The target is a PrpR N-terminal domain-containing protein from Clostridioides difficile, possibly a single domain of it: MKEILVIAPTKGTYEKSIHIVKKNKYTNIDVVFGNLKEGIPLAEKSINHGTRIIISRGGTYNMLKATYNIPIVEIKVDAYDIIKSYKEVKKFQRTIWNNWI

The starting binder is an antibody Fv, with each chain numbered sequentially: VH: DVQLQESGPSLVKPSQTLSLTCSVTGDSFRINGWSWIRKFPGNRLEYMGYVFLSGETNYNPSLKSRISITRDTSKNQYYLDLNSVTTEDTATYYCANTPLEYWGQGTLVTVSA VL: DIVLTQSPATLSVTPGNSVSLSCRASQSIDDYLHWYQQKSHESPRLLIKYADDLESGIPSRFRGRGRGTRFRLSINSVETEDFGMYFCQQSLSEISTFGGGTKLEIK

Here is the predicted structure of the unmutated complex.
């Protein structure tokens, strides 16, 4: 599993998230499809296999943020927000590295 | 490199079930969803529905309960079943990944008595 | 349902000239619009993703533009291999829809 997971709740968001990840050459991001019911099992499996940060949307974001202590970053409008979210993820990655050194 | 190939009967009688198989070969490990699309005589394309690895499906409302899309991940195959066909279901049927980047060659299915 | 209307239905062109194909959506689809080419007896071939992003391996003479409800596909200096059908497809809906197509044929 890659360090960053995008959980996309609709086919359209899933497809566009893949497009944006490929276009920006983000090599440390996985994109999976998961609605509200599927998001928790997907997140738990991914965290157990090395995921450190989750990007999600809407109700799935709210549930994950209430459930887990790892950084959960929100896509508020559409998949283009992944670019903004990735910049925010970089802040968390820097903090994590500093705490481990 | 991913290759998709449709297989199944080219002729189906009215009221029967149309059953097609999509076989996937090559480097498919990053593909999480598969779609069925058909092209009618006269070049009208219709998106029929999709299935994800999770088993989640969604179907075109125009097909309602007539359609079923399923998968067998151990065989790298996914399936279309369309019940109670009529001559208006005569079309070329394509399988594709979601987001419709890789397409099969298509298979013409004729519904005729 | 989101209806995509393509125009013209048929476009005749002499190789070397440039053309522009239109796709209109019945409601805003942002940039969730894709272009395909289909030649006789072949499957559709993806040309352009998300209105303006050229698919890998597609010649640079193809260009997409648009947002909202109005989209265009341009082909600069049409070549003989470009003749065939062109379809637009929207992916904003869970169940995609396609335009009726534009036939590009030799003059």
């Amino acid at each position: 599993m890659k360090e960053i997971l995008v959980i996309a709740p609709t086919k359209g968001t899933y497809e566009k998230s893949i497009h944006i990840v490929k276009k920006n050459k983000y090599t440390n991001i996985d994109v999976v499809f998961g609605n509200l019911k599927e998001g928790i099992p997907l997140a738990e499996k991914s965290i157990n296999h090395g995921t450190r940060i989750i990007i999600s949307r809407g109700g799935t974001y709210n549930m994950l943020k209430a459930t887990y202590n790892i950084p959960i970053v929100e896509i508020k409008v559409d998949a283009y927000d992944i670019i903004k979210s990735y910049k925010e993820v970089k802040k968390f990655q820097r903090t994590i590295w500093n705490n481990w050194i | 490199d991913v290759q998709l190939q449709e297989s199944g009967p080219s002729l189906v009688k009215p009221s029967q079930t149309l059953s097609l198989t999509c076989s996937v070969t090559g480097d498919s490990f990053r593909i999480n969803g598969w779609s069925w699309i058909r092209k009618f005589p006269g070049n009208r394309l219709e998106y029929m529905g999709y299935v994800f690895l999770s088993g989640e499906t969604n179907y075109n409302p125009s097909l309602k309960s007539r359609i079923s899309i399923t998968r067998d991940t151990s065989k790298n195959q996914y399936y279309l079943d369309l019940n109670s066909v009529t001559t208006e279901d005569t079309a070329t049927y394509y399988c594709a990944n979601t987001p419709l980047e890789y397409w099969g060659q298509g298979t013409l299915v004729t519904v005729s008595a | 349902d989101i209806v995509l209307t393509q125009s013209p239905a048929t476009l005749s062109v002499t190789p070397g000239n440039s053309v522009s194909l239109s796709c209109r959506a019945s409601q805003s689809i942002d940039d969730y619009l894709h272009w395909y080419q289909q030649k006789s007896h072949e499957s559709p071939r993806l040309l352009i993703k998300y209105a303006d992003d050229l698919e890998s391996g597609i010649p640079s003479r193809f260009r997409g533009r648009g947002r909202g409800t109005r989209f265009r596909l341009s082909i600069n200096s049409v070549e003989t291999e470009d003749f065939g059908m062109y379809f637009c497809q929207q992916s904003l809906s869970e169940i995609s829809t396609f335009g009726g197509g534009t036939k590009l044929e030799i003059k």

The structures and binding effects described here all come from computation, and none is measured.

The site spans a target helix carrying K11, Y14, E15, K16, H19, K22 and K23, and a neighboring strand carrying F33. Heavy CDR-H1 and CDR-H2 face target Y14 and F33, CDR-H3 lies along the helix, and the light chain covers target K16 and H19. Each mutant is compared with the baseline, the best design up to that point.

Where heavy T98D and light Y50G are made, predicted affinity falls. In the baseline, heavy T98 (CDR-H3) rests against target K11 and E15, while light Y50 (CDR-L2) covers target K16 and H19 and hydrogen-bonds to the K16 backbone. The mutant has no reliable pose. An acid beside target E15 and the missing ring are both plausible costs.

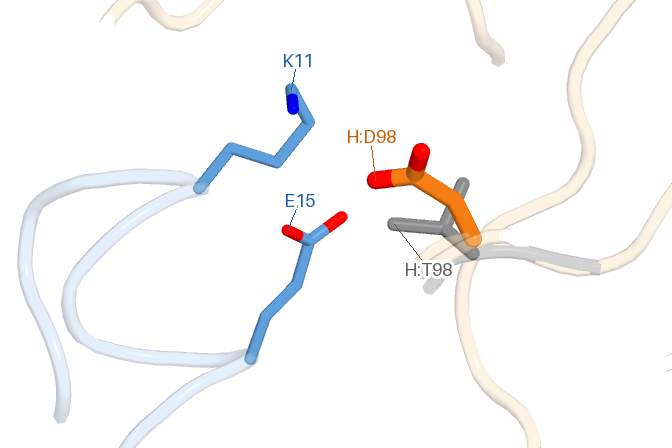
Heavy T98D near target K11 and E15, overlaid on the baseline pose, with the old side chain gray, the new one orange and target residues blue. Dashes in these pictures mark polar contacts in a single prediction; the text counts only contacts that most of the models share.

Binding strength for the light Y32I mutant seems, in the model, lower than for the baseline. This CDR-L1 tyrosine lies against target G12 and K16. The mutant cannot be placed with confidence, but a branched hydrocarbon may be a poor neighbor for the lysine.

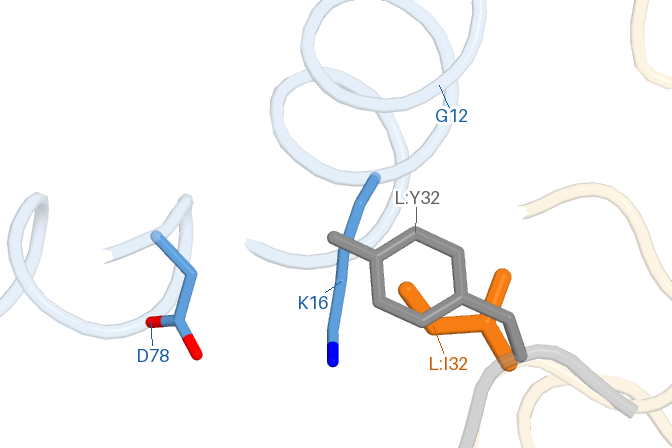
Light Y32I overlaid on the baseline pose, with target G12, K16 and D78.

Given heavy F52H/E101L and light S93Q, the model expects greatly diminished binding. Heavy F52 (CDR-H2) ordinarily nestles among target K11, Y14 and F33, heavy E101 (CDR-H3) forms a salt bridge with target K22, and light S93 (CDR-L3) only grazes target K11. No dependable pose emerges. The two heavy changes remove more interactions and are the likelier causes.

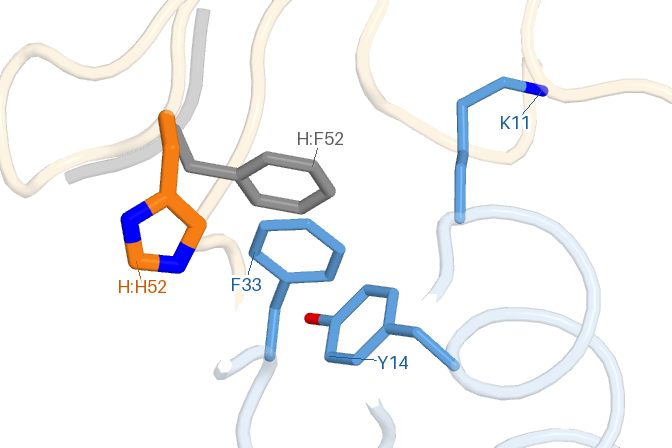
Heavy F52H overlaid on the baseline pose, with target K11, Y14 and F33.

Our calculations indicate that light Y50N disfavors complex formation. The new contacts are uncertain. Asparagine can hydrogen-bond, but it probably lacks the reach and surface with which tyrosine spans target K16 and H19.

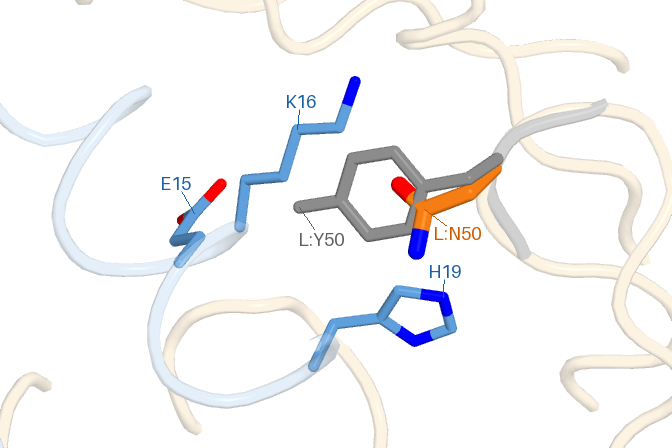
Light Y50N overlaid on the baseline pose, with target E15, K16 and H19.

The binder is changed by light Y32W, and the predicted result is impaired binding. Again the pose is unresolved. Tryptophan keeps an aromatic ring beside target G12 and K16, so aromaticity is not enough here, and its bulk may be hard to accommodate.

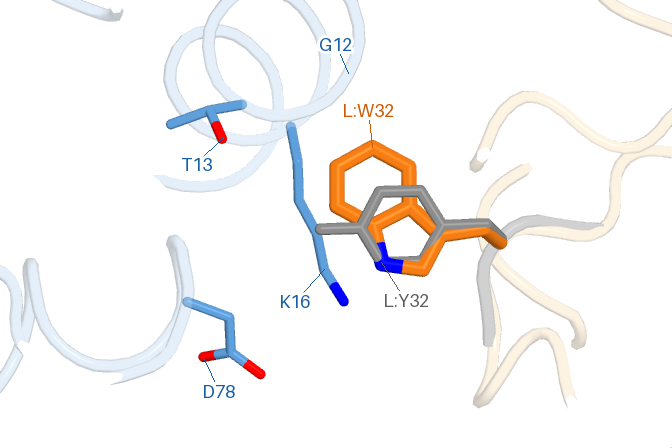
Light Y32W overlaid on the baseline pose, with target G12, T13, K16 and D78.

Where heavy E56T is made, predicted affinity climbs, and this mutant becomes the baseline. Like the glutamate, the CDR-H2 threonine contacts target F33 and hydrogen-bonds to target N35, but it also bonds to target E38. Heavy S54 gains a hydrogen bond to target E38, and heavy N32 gains one to the target F33 backbone. Removing a negative charge near that target glutamate plausibly lets the loop settle.

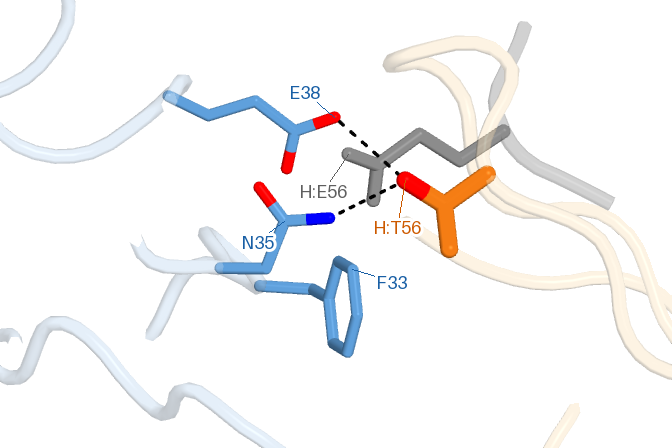
Heavy E56T with target F33, N35 and E38.

Computed binding strength for the heavy F52V mutant is far below that of the baseline. Valine reaches only target F33, whereas phenylalanine also meets K11 and Y14. Heavy Y50 picks up contact with target F33, but heavy T56 loses it, and the heavy N32 backbone loses its hydrogen bond to target Y14. A small hydrophobic residue apparently cannot fill this space.

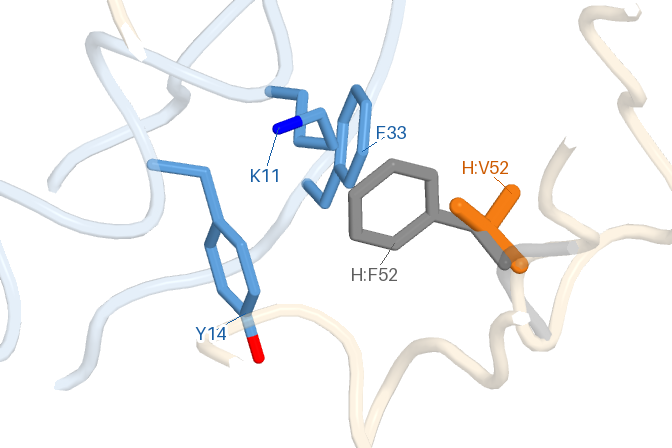
Heavy F52V with target K11, Y14 and F33.

Given light Y50W/D53W, the model expects diminished binding. The CDR-L2 tryptophans touch more of the target helix, light W50 adding E15 and light W53 adding K23. However, the hydrogen bonds from light Y50 to the target K16 backbone and from light D53 to target H19 disappear, as does that from heavy N32 to target F33. Extra packing seems not to repay these polar losses.

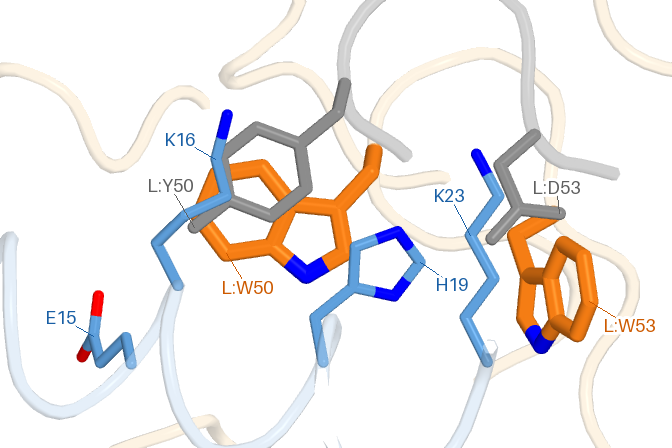
Light Y50W/D53W with target E15, K16, H19 and K23.

Our calculations indicate that heavy N32V strongly disfavors complex formation. The CDR-H1 valine still leans on target Y14, but the hydrogen bonds to target Y14 and the F33 backbone are gone, and heavy S54 releases target E38. An exposed strand edge offers backbone groups that a nonpolar side chain cannot pair with, which may explain the loss.

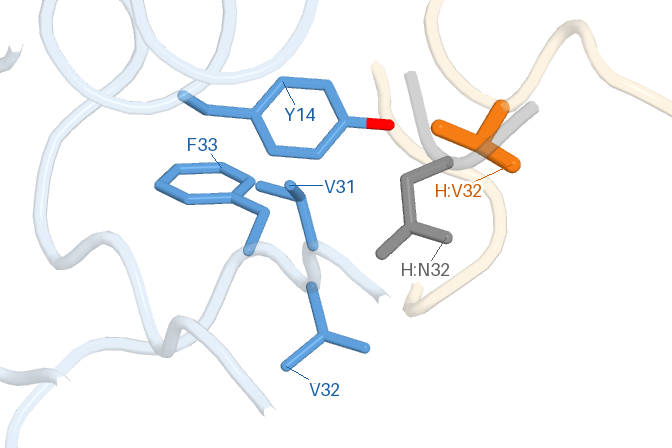
Heavy N32V with target Y14, V31, V32 and F33.

The binder is changed by heavy E101Q and light Y50H, and severe impairment of binding is predicted. The mutant yields no trustworthy pose. Glutamine removes the charge that pairs with target K22, and histidine offers a shorter ring to target K16 and H19. Either could contribute.

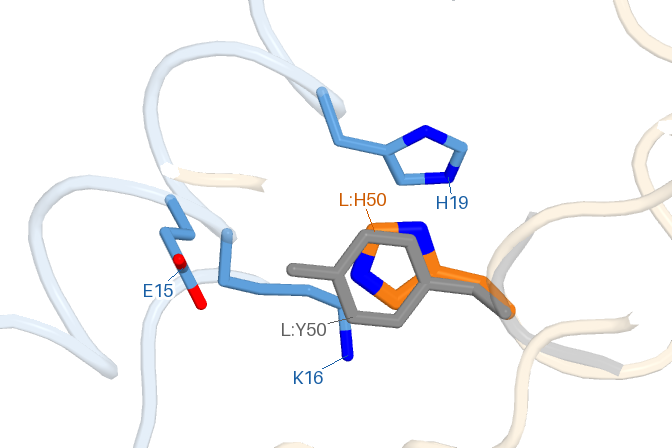
Light Y50H overlaid on the baseline pose, with target E15, K16 and H19.

Where heavy P99F is made, predicted affinity drops sharply. This CDR-H3 proline sits against target E15, and the mutant's contacts cannot be assigned reliably. Phenylalanine may crowd the helix, or the loop may depend on proline's rigidity.

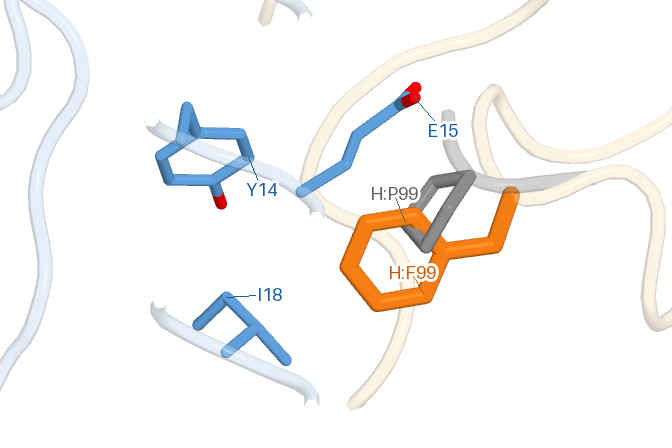
Heavy P99F with target Y14, E15 and I18.

Modelled binding for the mutant with heavy G33D/T98S and light E94L is much weaker than for the baseline. Heavy G33 (CDR-H1) lies just beside target Y14, heavy T98 contacts target K11 and E15, and light E94 (CDR-L3) hydrogen-bonds to the target K11 backbone. With no settled pose, crowding at the glycine, reduced packing and loss of the polar contact cannot be told apart.

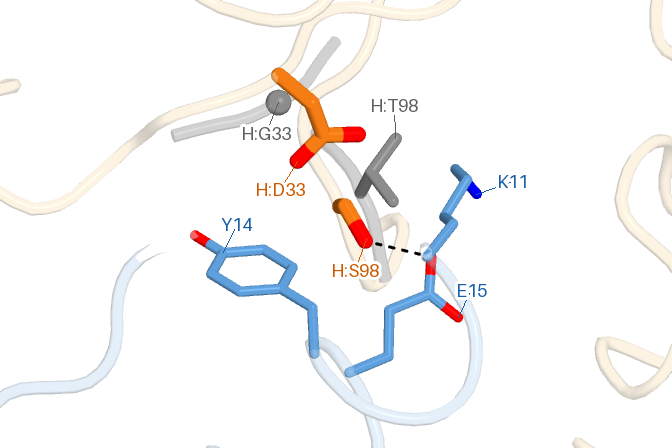
Heavy G33D/T98S with target K11, Y14 and E15.

Given light K49L/Y50H, the model expects weaker binding. Leucine at this framework position largely withdraws from target H19. Histidine preserves packing on target K16 and H19 but lacks tyrosine's hydrogen bond to the K16 backbone. Added contact between light Y32 and target K16 evidently does not compensate.

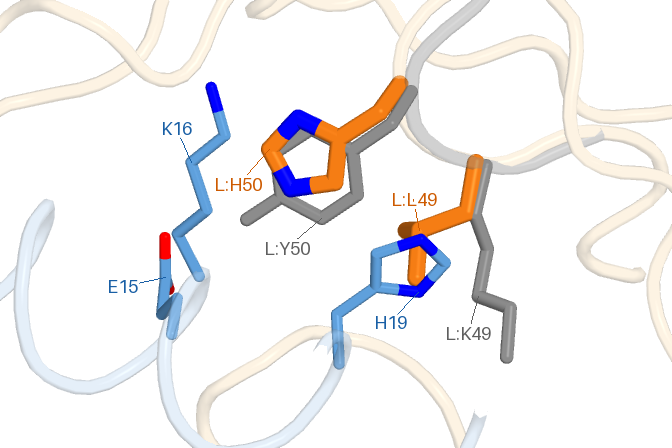
Light K49L/Y50H with target E15, K16 and H19.

Our calculations indicate that heavy N32F/T56R disfavors complex formation. Arginine forms a salt bridge with target E38 and contacts F33 and N35, though threonine's hydrogen bonds are lost. Phenylalanine only brushes target Y14 and V31 and makes neither of asparagine's hydrogen bonds. Heavy F52 also leaves target K11, and heavy S54 releases target E38. The phenylalanine could be masking a useful arginine, but this pair cannot show it.

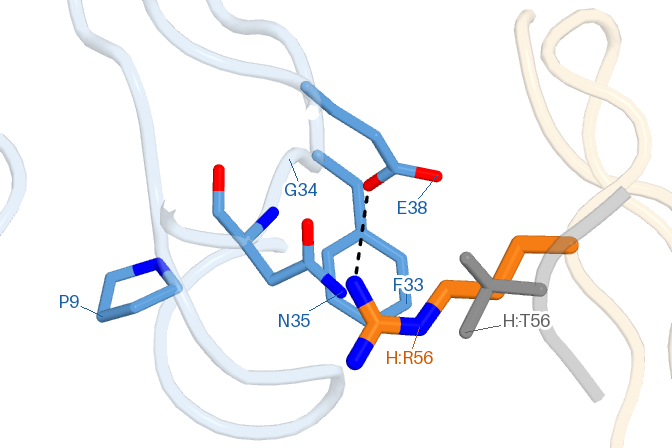
Heavy T56R with target P9, F33, G34, N35 and E38.

The binder is changed by heavy N32Q and light S91T, and binding is predicted to strengthen, so both enter the baseline. The longer amide gives up the hydrogen bond to target Y14 but keeps packing there, adds contact with target V32, and bonds to the backbone of both target V31 and F33. Light T91 (CDR-L3), like serine, scarcely reaches target E15, while nearby light E94 gains contacts with target T10, K11 and G12. Better pairing with the strand is a plausible cause, although neither change is tested alone.

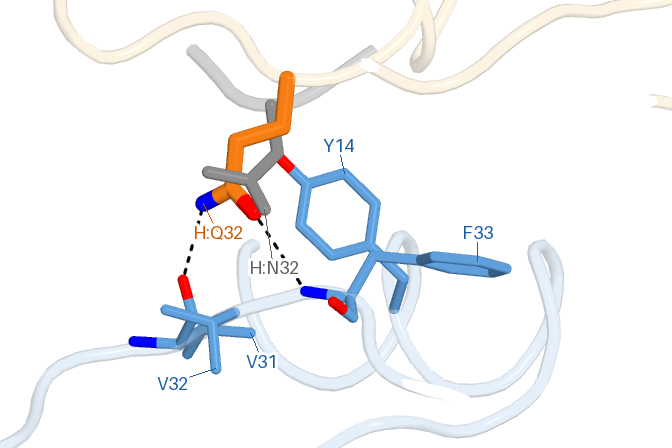
Heavy N32Q with target Y14, V31, V32 and F33.

Where heavy R30K/F52M is made, predicted affinity falls steeply. Both arginine and lysine at this CDR-H1 position make only marginal contact with target Y14 and D30. Methionine retains target Y14 and F33 but misses K11, and light E94 loses target T10. Together with the valine result, this suggests that heavy position 52 needs a broad ring touching all three partners.

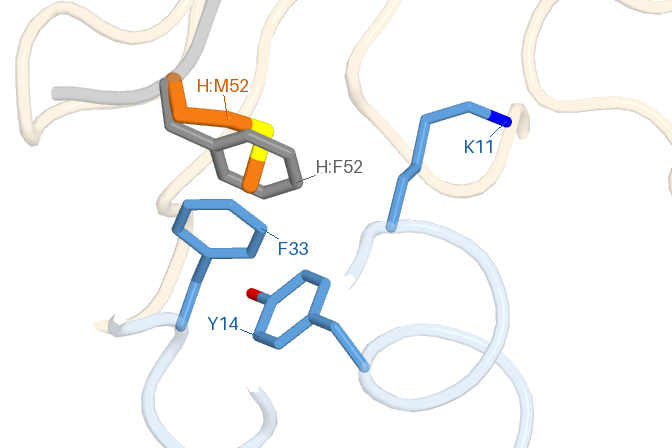
Heavy F52M with target K11, Y14 and F33.

Binding strength for the mutant with heavy T98W and light Y50L seems, by calculation, far lower than for the baseline. No convincing pose is found. Tryptophan may be too large for threonine's place against target K11 and E15, and leucine cannot supply tyrosine's hydrogen bond to the target K16 backbone.

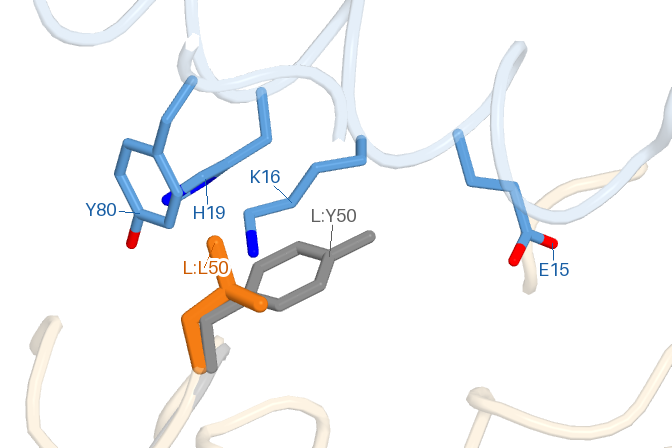
Light Y50L overlaid on the baseline pose, with target E15, K16, H19 and Y80.

Given light Y32N/T91S/E94D, the model expects improved binding, and all three changes are kept. In this baseline, light Y32 makes only glancing contact with target K16 and D78, whereas asparagine hydrogen-bonds to K16. Light D31 also gains packing on target Y80. Light S91 restores the starting residue and remains peripheral to target E15. Light D94 keeps a hydrogen bond from its backbone to target K11 but sheds glutamate's other contacts. The bond to target K16 may account for the gain, but no mutant isolates it.

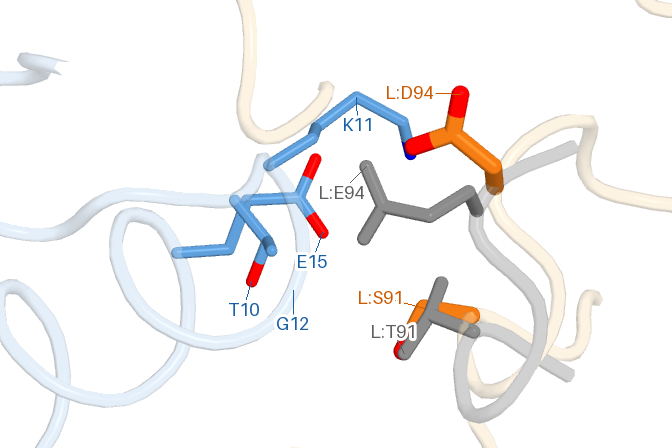
Light T91S/E94D with target T10, K11, G12 and E15.

This last mutant is the best design overall, carrying heavy N32Q/E56T and light Y32N/E94D. It is predicted to bind far better than the starting Fv, with moderate confidence in the modelled interface. Its sequence is: VH: DVQLQESGPSLVKPSQTLSLTCSVTGDSFRIQGWSWIRKFPGNRLEYMGYVFLSGTTNYNPSLKSRISITRDTSKNQYYLDLNSVTTEDTATYYCANTPLEYWGQGTLVTVSA VL: DIVLTQSPATLSVTPGNSVSLSCRASQSIDDNLHWYQQKSHESPRLLIKYADDLESGIPSRFRGRGRGTRFRLSINSVETEDFGMYFCQQSLSDISTFGGGTKLEIK

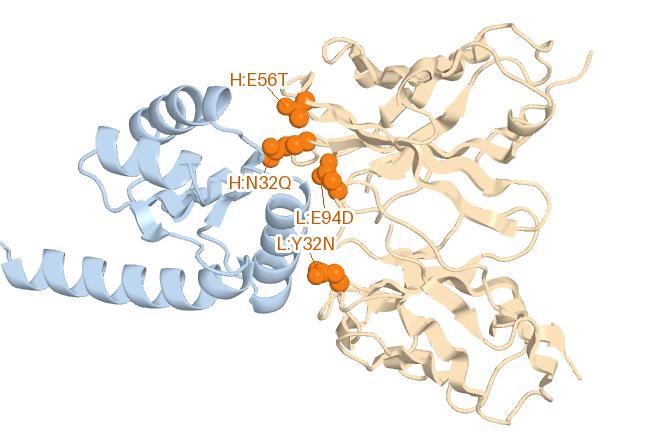
The final complex, with the target pale blue, the binder pale orange and side chains that differ from the start as orange spheres.

For this target, the predictions favor two aromatic anchors surrounded by well-matched polar groups. Heavy F52 fills the space among target K11, Y14 and F33, and light Y50 covers target K16 and H19 while bonding to the helix backbone. Every mutant replacing either one fares worse. Heavy position 32 suits an amide, with glutamine in the best design, that pairs with the target strand at V31 and F33. Heavy position 56 favors neutral threonine over an acid near target E38, which hydrogen-bonds to heavy S54 in the final model.

Along the helix, the predictions support keeping heavy T98 and P99 compact against target E15. They also support polar partners for the target's basic residues: heavy E101 for K22, light D31 and N32 for K16, and light D53 for H19. That support is less direct, since these residues are changed only in combination or, for light D31, not at all. The changes to avoid are those that shrink the anchors, put bulky rings into CDR-H3, place isoleucine or tryptophan at light position 32, or trade hydrogen bonds for hydrophobic surface.